Student: What is the target?

Tutor: A Rieske domain-containing protein from a Myxococcales bacterium. The site is mostly loops, mixing acidic side chains, arginines, exposed backbone and hydrophobic patches.

Student: Here is the target sequence: MAYERVANLNDIPHGRGLCVEIGPVEVGLFRVGGEVYAMENRCPHGDAQLSEGDLAGCVIVCSAHGWDFDVTTGFKPGDPDGFPIPCFAVRIDGDDVSVDVDDVINMRRRR

And the starting antibody Fv: VH: EVQLVESGGGLVQPGGSLRLSCAASGFTFDDRFMHWVRQAPGKGLEWVGLIVLVNGGTIYDPKFQDRATISADNSKNTAYLQMNSLRAEDTAVYYCAREYGRVLLYWGQGTLVTVSS VL: DIQMTQSPSSLSASVGDRVTITCRASRDVGKLLNWYQQKPGKAPKVLIYYASRLAEGVPSRFSGSGSGTDYTLTISSLQPEDFATYYCLQREDISITFGQGTKVEIK

This is the structural model for those sequences.
């Protein structure tokens, strides 16, 4: 699959995320500094959309359970053995934000 | 085109073991989770467990935890299900399925295991 | 584990009938509830994901609804190719639980 344009950069709020959909994948978009990060938009255990949580630095805190995830890695901070949330490749062209949900950047291994 | 192909089924005696393979193609293997699901003849679907392909972590339905082992060889794009201490009730079609966005989107066609004397 | 209870376990219907299948979870699954169709000798195929979203290529006569513990699959006008067994599946937990299935048969 290739990049799909999903949002205008200026529509991504600060302090939380923006939920977009690519087929069966709910994607949360998060602004951290000058960058945009993309991850699956559901807490691994629960019904909450991560984009509706509180984004502090690179850490999104789930509104339902208070679980936290680093949007740059997809793991809970300090827990590399945990259950990762898939994070996706992002491309920004001007104000156009595009995501490739088949390019899962935090789960790649050397082949 | 995503493909999952199960193999390794056949006739097994009670008390025996099986090792099933799920060969995957058409996607980056490590990116998601792989599940095993079985279906006894004329019965419903039953989840066996999953593997987190990037780090090898596994979760099982408690019913199978003592006698099932899910593993993978990422260099071969293949997941495995080992089951021991087989009983007649383990007769089923065994499917592998790839999770995509919290959905078991891609399924193999299954492999039949018959446990019979 | 979350228990999923489908009803009915089977039904007979004619082409053109409206068919409704329900699925109840033992606790709130937050719309992380998917519906699958399975024809004899074939692997299951997803119809509905996230309770109400229609999977690609699935005819619009299929629809899903519900929240919390109670979910419904509706076929608005049954077609010959819709005679199959239908399963709900919860994915709220890391583990997965299927409903026991609903067989839809020709009357």
């Amino acid at each position: 699959m290739a990049y799909e344009r999903v949002a205008n950069l200026n529509d991504i709020p600060h302090g939380r995320g923006l939920c977009v959909e690519i087929g069966p994948v709910e994607v949360g978009l998060f602004r951290v500094g000058g960058e945009v990060y993309a991850m699956e938009n559901r807490c691994p255990h629960g019904d909450a959309q991560l984009s509706e949580g509180d984004l502090a630095g690179c850490v999104i805190v789930c509104s339902a359970h208070g679980w936290d995830f680093d949007v740059t890695t997809g793991f809970k901070p300090g827990d590399p053995d945990g259950f990762p949330i898939p994070c996706f490749a992002v491309r920004i062209d001007g104000d156009d934000v595009s995501v490739d949900v088949d390019d899962v950047i935090n789960m790649r291994r050397r082949r | 085109e995503v493909q999952l192909v199960e193999s390794g089924g056949g006739l097994v005696q009670p008390g025996g073991s099986l090792r099933l393979s799920c060969a995957a193609s058409g996607f980056t293997f490590d990116d998601r989770f792989m599940h095993w699901v079985r279906q006894a003849p004329g019965k419903g679907l039953e989840w066996v467990g999953l593997i987190v392909l990037v780090n090898g972590g596994t979760i099982y339905d408690p019913k199978f935890q003592d006698r099932a082992t899910i593993s993978a060889d990422n260099s071969k794009n293949t997941a495995y299900l080992q089951m021991n201490s087989l009983r007649a009730e383990d007769t089923a079609v065994y499917y592998c399925a790839r999770e995509y966005g919290r959905v078991l989107l891609y399924w193999g066609q299954g492999t039949l295991v018959t446990v019979s004397s | 584990d979350i228990q999923m209870t489908q009803s009915p376990s089977s039904l007979s219907a004619s082409v053109g009938d409206r068919v409704t299948i329900t699925c109840r979870a033992s606790r709130d699954v937050g719309k992380l509830l998917n519906w699958y169709q399975q024809k004899p000798g074939k692997a299951p195929k997803v119809l509905i994901y996230y309770a109400s979203r229609l999977a690609e290529g699935v005819p619009s006569r299929f629809s899903g609804s519900g929240s919390g513990t109670d979910y419904t699959l509706t076929i608005s006008s049954l077609q010959p190719e819709d005679f199959a067994t239908y399963y709900c599946l919860q994915r709220e937990d890391i583990s997965i639980t299927f409903g026991q299935g609903t067989k839809v048969e020709i009357k």

Tutor: We'll number its heavy chain (HC) and light chain (LC) sequentially. All structures and binding outcomes here are computed predictions, not measurements.

Student: HC Arg102 hydrogen-bonds to the target's Cys43 backbone. How does predicted binding shift with p.Arg102Glu, if at all?

Tutor: Sharply downward, with no reliable pose. Glutamate cannot donate that hydrogen bond, and the target's nearby Glu40 may repel it.

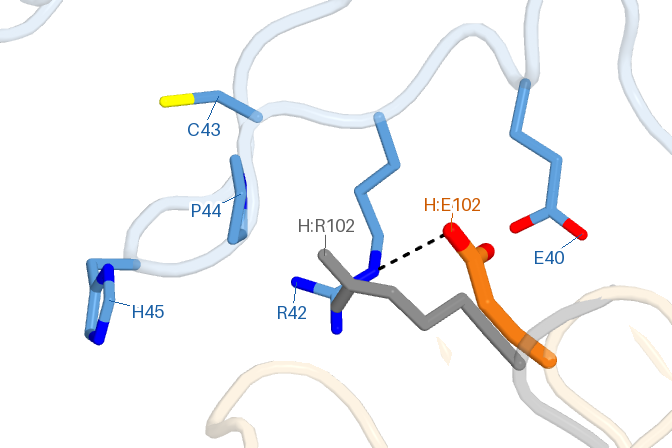
HC p.Arg102Glu near target Glu40, Arg42 and Cys43, with the old side chain gray, the new orange and target residues blue. Each close-up shows one of several predicted models, with close polar atoms joined by dashes; only those that persist from model to model count as bonds in the text.

Student: HC Tyr100 rests against target Pro24, Val25 and Asp102, hydrogen-bonding to the last. Is p.Tyr100Leu a predicted gain, loss or wash?

Tutor: A loss. Leucine lacks the ring and hydroxyl, but without a dependable pose the cause stays uncertain.

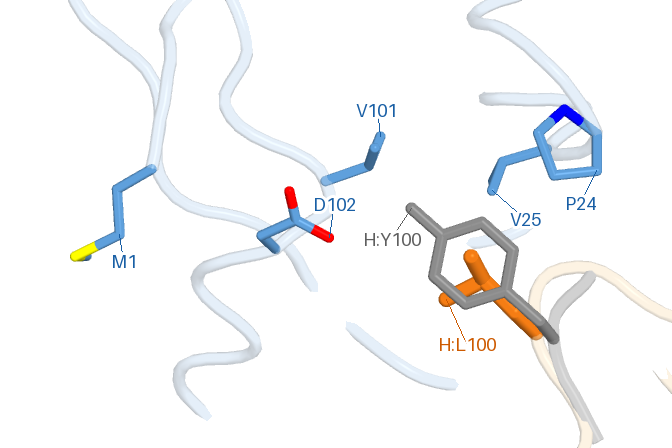
HC p.Tyr100Leu near target Pro24, Val25 and Asp102.

Student: HC Leu105 grazes target Pro24, and LC Gly30 grazes Arg42 and Asp47. Which is modelled to bind more tightly, HC p.Leu105Val with LC p.Gly30Asp, or the incumbent?

Tutor: Neither, so the starting design stays. LC Asp30 forms a salt bridge with Arg42, while HC Val105 loses touch and HC Val103 settles against Pro24. These effects may cancel.

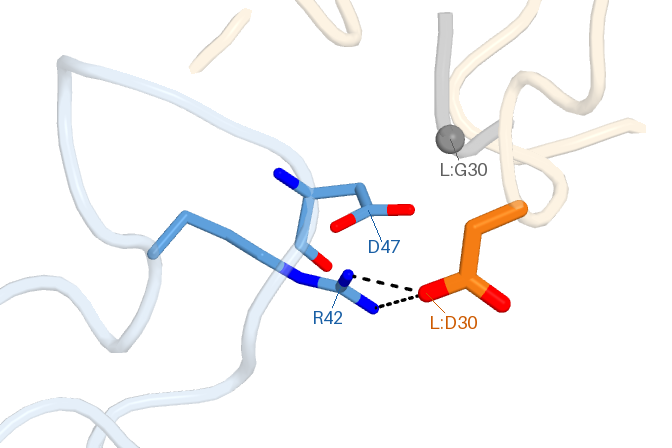
LC p.Gly30Asp near target Arg42 and Asp47.

Student: HC Asp31 leans on target Val104, and HC Gly101 brushes Pro24, Val25 and Glu40. Is p.Asp31Thr with p.Gly101Asp expected to benefit binding?

Tutor: No, it is very detrimental, leaving no trustworthy pose. Aspartate might crowd the site or repel Glu40, but either change could be responsible.

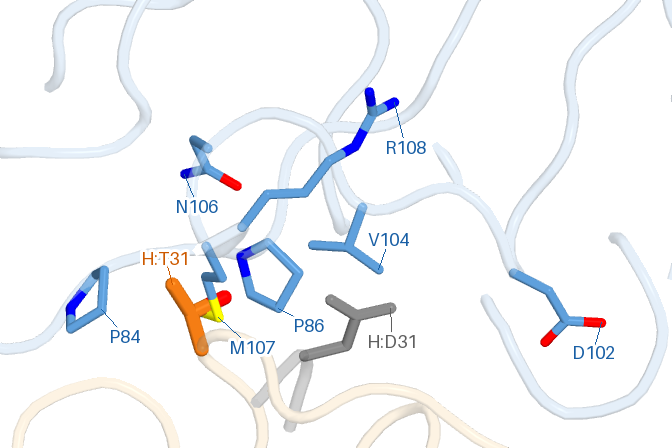
HC p.Asp31Thr, overlaid on the incumbent's pose, near target Val104, Met107 and Arg108.

Student: Is HC p.Tyr100Val, replacing the tyrosine against target Pro24, Val25 and Asp102, predicted to bind more strongly?

Tutor: No, it appears comparable and isn't kept. Valine only skims Pro24 and Val25, but HC Arg102 gains a hydrogen bond to Gly46's backbone and LC Leu32 meets Asp47, perhaps compensating. The tyrosine is thus replaceable, though the contacts don't explain why valine outdoes leucine.

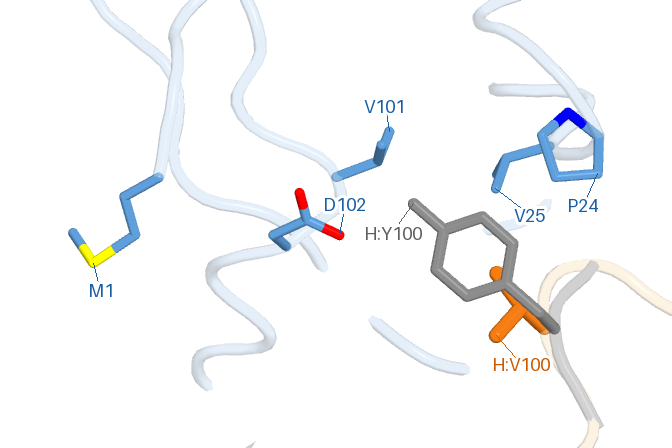
HC p.Tyr100Val near target Pro24, Val25 and Asp102.

Student: Is HC p.Tyr100Arg, at that same contact, a predicted improvement?

Tutor: No, a large step backward, with no convincing pose. Despite the target's acidic Asp102, a long, charged side chain may sit poorly against Pro24 and Val25.

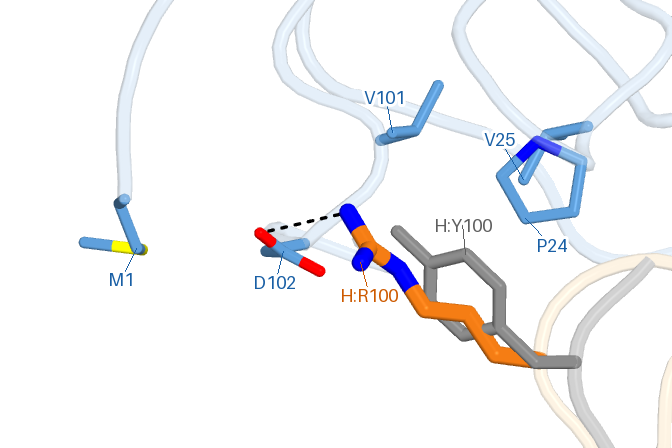
HC p.Tyr100Arg near target Pro24, Val25 and Asp102.

Student: HC Val103 only brushes target Pro24. How does modelled binding shift with p.Val103Asn?

Tutor: Upward, making this the incumbent. Asparagine touches Pro24 just as lightly. HC Arg102 gains a hydrogen bond to Arg42's backbone, while LC Tyr49 loses one to Gly23's. The benefit may be indirect, through loop shape.

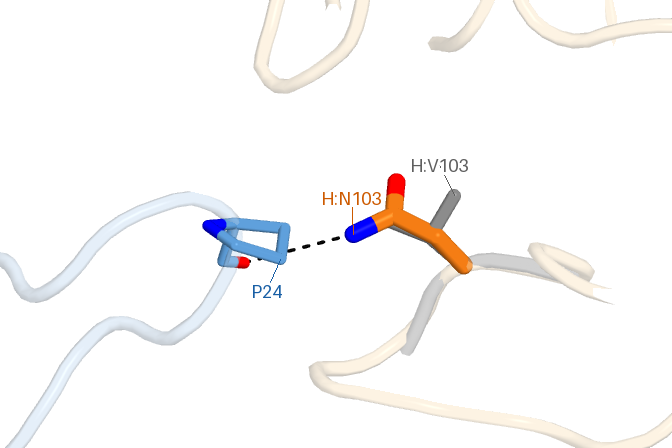
HC p.Val103Asn near target Pro24.

Student: HC Arg32 hydrogen-bonds to the target's Val101 backbone. For p.Arg32Gly, is the prediction gain, loss or wash?

Tutor: A heavy loss, without a reliable pose. Removing the whole side chain may leave a gap and loosen the binder's loop.

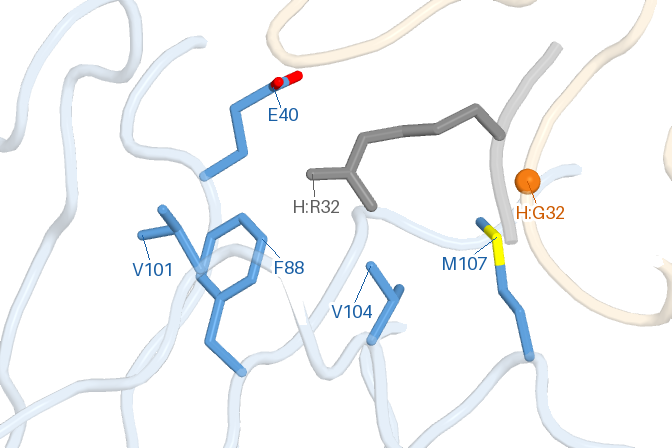
HC p.Arg32Gly near target Val101 and Val104.

Student: Besides HC Tyr100's contacts with target Pro24, Val25 and Asp102, LC Arg53 pairs with Glu21 and hydrogen-bonds to Gly23's backbone. Which should bind more tightly, HC p.Tyr100Lys with LC p.Arg53Lys, or the incumbent?

Tutor: The incumbent, by prediction. HC Lys100 touches Val25 and forms a salt bridge with Asp102, but leaves Pro24. LC Lys53 keeps the Glu21 bridge but loses Gly23. New backbone hydrogen bonds, HC Asn55 to Pro80 and LC Tyr49 to Gly23, apparently don't compensate. Either change could be the cause.

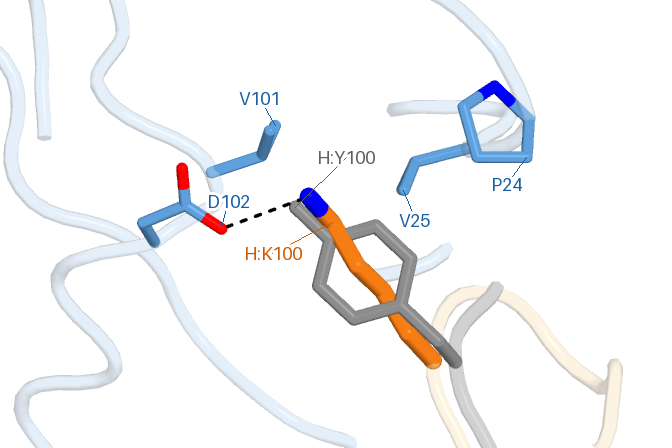
HC p.Tyr100Lys near target Pro24, Val25 and Asp102.

Student: Can HC p.Arg32Tyr, replacing the arginine bonded to target Val101's backbone, be considered beneficial?

Tutor: Yes, it is predicted to help, and it is kept. Tyrosine lies against Val104, and HC Phe33 gains Pro84. That seems to outweigh HC Glu99 nearing Glu40, HC Tyr100 packing less on Asp102, and LC Gly30 losing a backbone bond to Arg42. Given glycine's result, bulk probably matters more here than arginine's hydrogen bond.

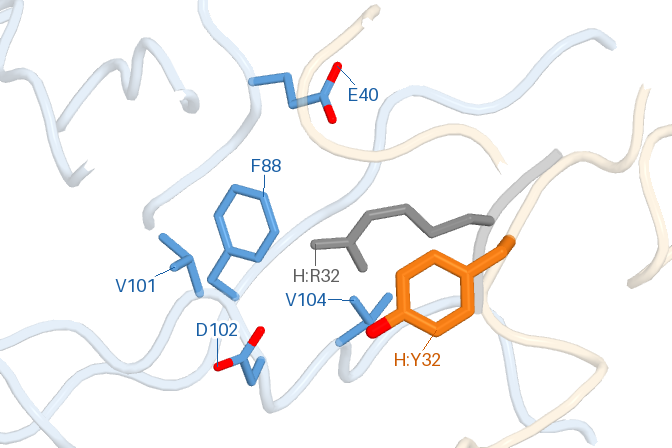
HC p.Arg32Tyr near target Val101, Asp102 and Val104.

Student: LC Tyr50 lightly touches target Pro24 and Glu26. Is p.Tyr50Trp predicted to bind more strongly?

Tutor: Yes, and it becomes the incumbent. Tryptophan hydrogen-bonds to Pro24's backbone and rests against Glu26 and Arg42, while HC Leu105 closes onto Pro24. The larger ring, with its NH donor, probably spans space that tyrosine leaves open.

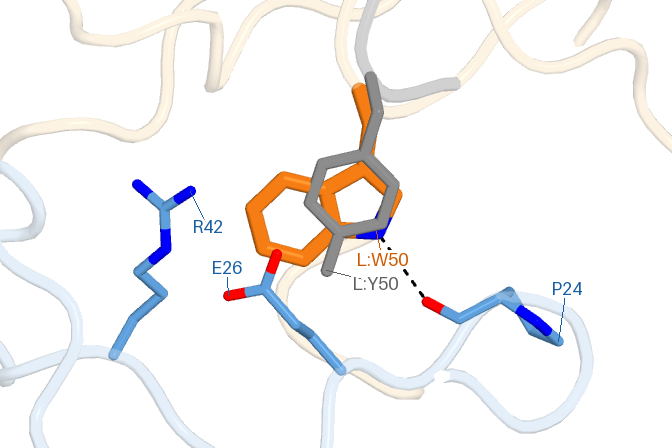
LC p.Tyr50Trp near target Pro24, Glu26 and Arg42.

Student: HC Asn55 hydrogen-bonds to target Gly82's backbone, and LC Gly30 skims Arg42. Is HC p.Asn55Tyr with LC p.Gly30Glu a modelled improvement?

Tutor: No, a major step backward, with no dependable pose. Tyrosine may be too large for asparagine's backbone contact, or glutamate may repel the target's Asp47. The two can't be separated.

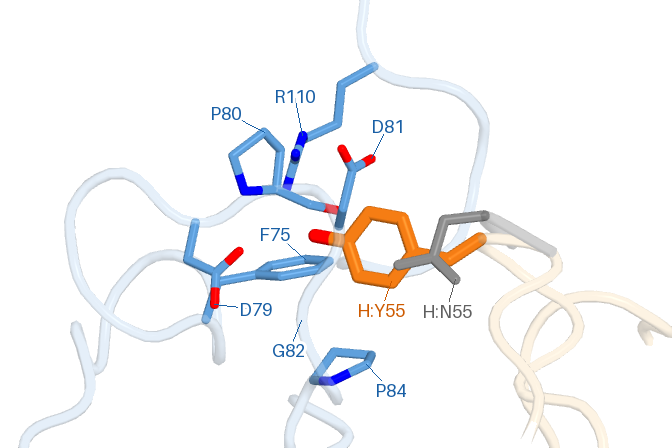
HC p.Asn55Tyr, overlaid on the incumbent's pose, near target Pro80, Asp81 and Gly82.

Student: HC Ile59 contacts target Phe83. LC Glu92 shares a backbone hydrogen bond with Gly46 and presses against it and the like-charged Asp47. How does predicted binding shift with HC p.Ile59His plus LC p.Glu92Gln?

Tutor: Upward, and both are carried forward. Histidine stays on Phe83, glutamine keeps glutamate's contacts without its charge, and HC Phe33 gains Pro86. Relieved repulsion is plausible, though neither change is tested alone.

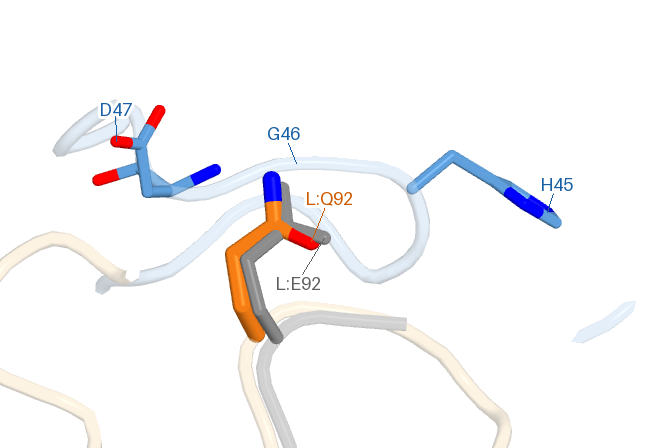
LC p.Glu92Gln near target His45, Gly46 and Asp47.

Student: HC Tyr100 contacts target Pro24, Val25 and Asp102. LC Ile94 touches Pro44 and Phe83, bonding backbone to backbone with Pro44. Is HC p.Tyr100Gly with LC p.Ile94Tyr an expected gain, loss or wash?

Tutor: A large loss, with no credible pose. Glycine offers no side chain for packing, and tyrosine may crowd isoleucine's niche; either could be to blame.

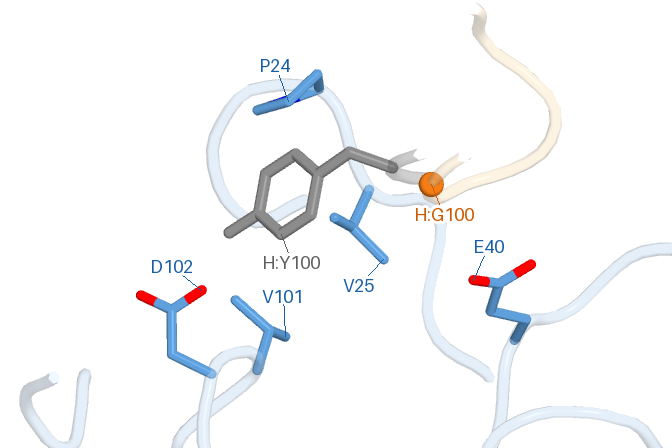
HC p.Tyr100Gly, overlaid on the incumbent's pose, near target Pro24, Val25 and Asp102.

Student: LC Leu32 rests on target Asp47, and HC Tyr100 keeps those same partners. Which is modelled to bind more tightly, HC p.Tyr100Arg with LC p.Leu32Asn, or the incumbent?

Tutor: The incumbent, by far. Yet HC Arg100 touches Pro24 and forms a salt bridge with Asp102, LC Asn32 hydrogen-bonds to Asp47, and HC Arg102 meets Arg42. These contacts don't explain the drop, although arginine at HC 100 also fares badly alone.

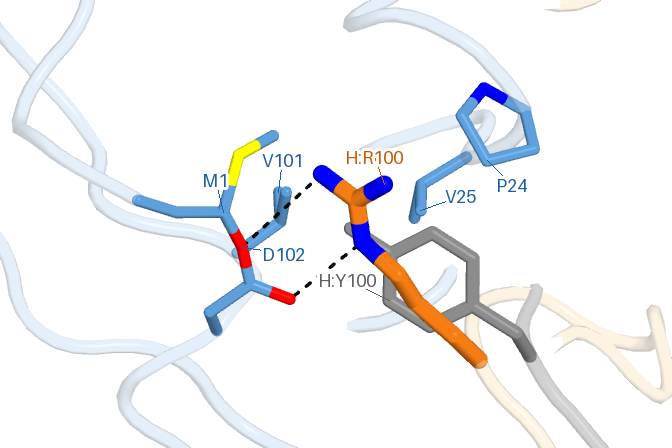
HC p.Tyr100Arg near target Pro24, Val25 and Asp102.

Student: HC Asp30 now only grazes target Met107, and HC Leu53 has no lasting target contact. Is p.Asp30Pro with p.Leu53Ala expected to benefit binding?

Tutor: Yes, and both are kept. Proline still grazes Met107 and alanine makes no steady contact, but HC Leu50 now meets Phe83. The loops may be better positioned, though the contacts say little about which change helps.

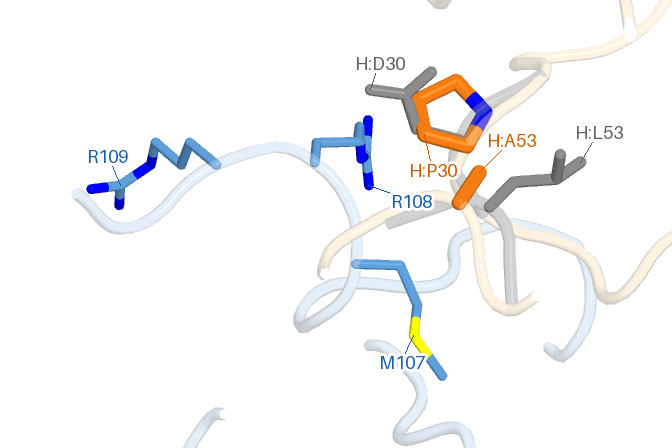
HC p.Asp30Pro and p.Leu53Ala with target Met107, Arg108 and Arg109.

Student: Which design is best overall?

Tutor: That last variant, predicted to bind far better than the start, with a confidently modelled interface. It carries HC p.Asp30Pro, p.Arg32Tyr, p.Leu53Ala, p.Ile59His and p.Val103Asn, plus LC p.Tyr50Trp and p.Glu92Gln.

Its sequence is: VH: EVQLVESGGGLVQPGGSLRLSCAASGFTFPDYFMHWVRQAPGKGLEWVGLIVAVNGGTHYDPKFQDRATISADNSKNTAYLQMNSLRAEDTAVYYCAREYGRNLLYWGQGTLVTVSS VL: DIQMTQSPSSLSASVGDRVTITCRASRDVGKLLNWYQQKPGKAPKVLIYWASRLAEGVPSRFSGSGSGTDYTLTISSLQPEDFATYYCLQRQDISITFGQGTKVEIK

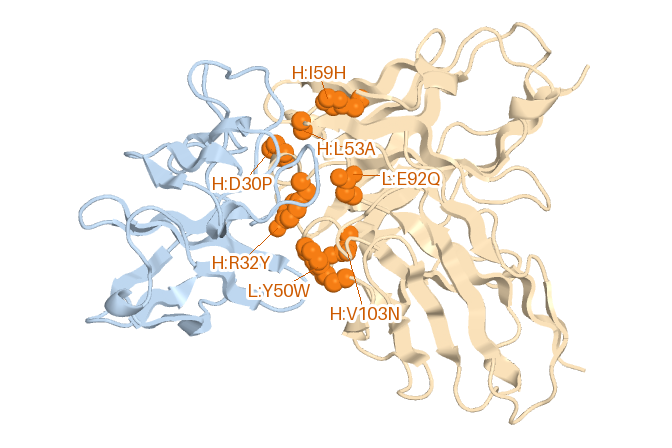
The final complex, with the target pale blue, the binder pale orange and side chains differing from the start as orange spheres.

Student: So what does this target want from a binder?

Tutor: The predictions favor aromatic bulk at HC 32, against target Val104, and tryptophan at LC 50, across Pro24, Glu26 and Arg42. Target Phe83 is surrounded by largely hydrophobic partners: HC Phe33, Leu50, Val52 and His59, and LC Ile94. HC 100 suits tyrosine and tolerates valine.

They also favor hydrogen-bond donors facing the target's backbone: HC Arg102 at Arg42 and Cys43, HC Asn55 at Pro80 through Gly82, and LC Arg53 at Gly23. The final model has salt bridges from LC Arg53 to Glu21 and HC Asp31 to Arg108, and neutral LC Gln92 beside Asp47. Asparagine at HC 103 appears to help indirectly.

They disfavor glutamate at HC 102, glycine at HC 32, and leucine or arginine at HC 100, where lysine and glycine are also suspect from paired changes. A new salt bridge alone is no assurance of better predicted binding.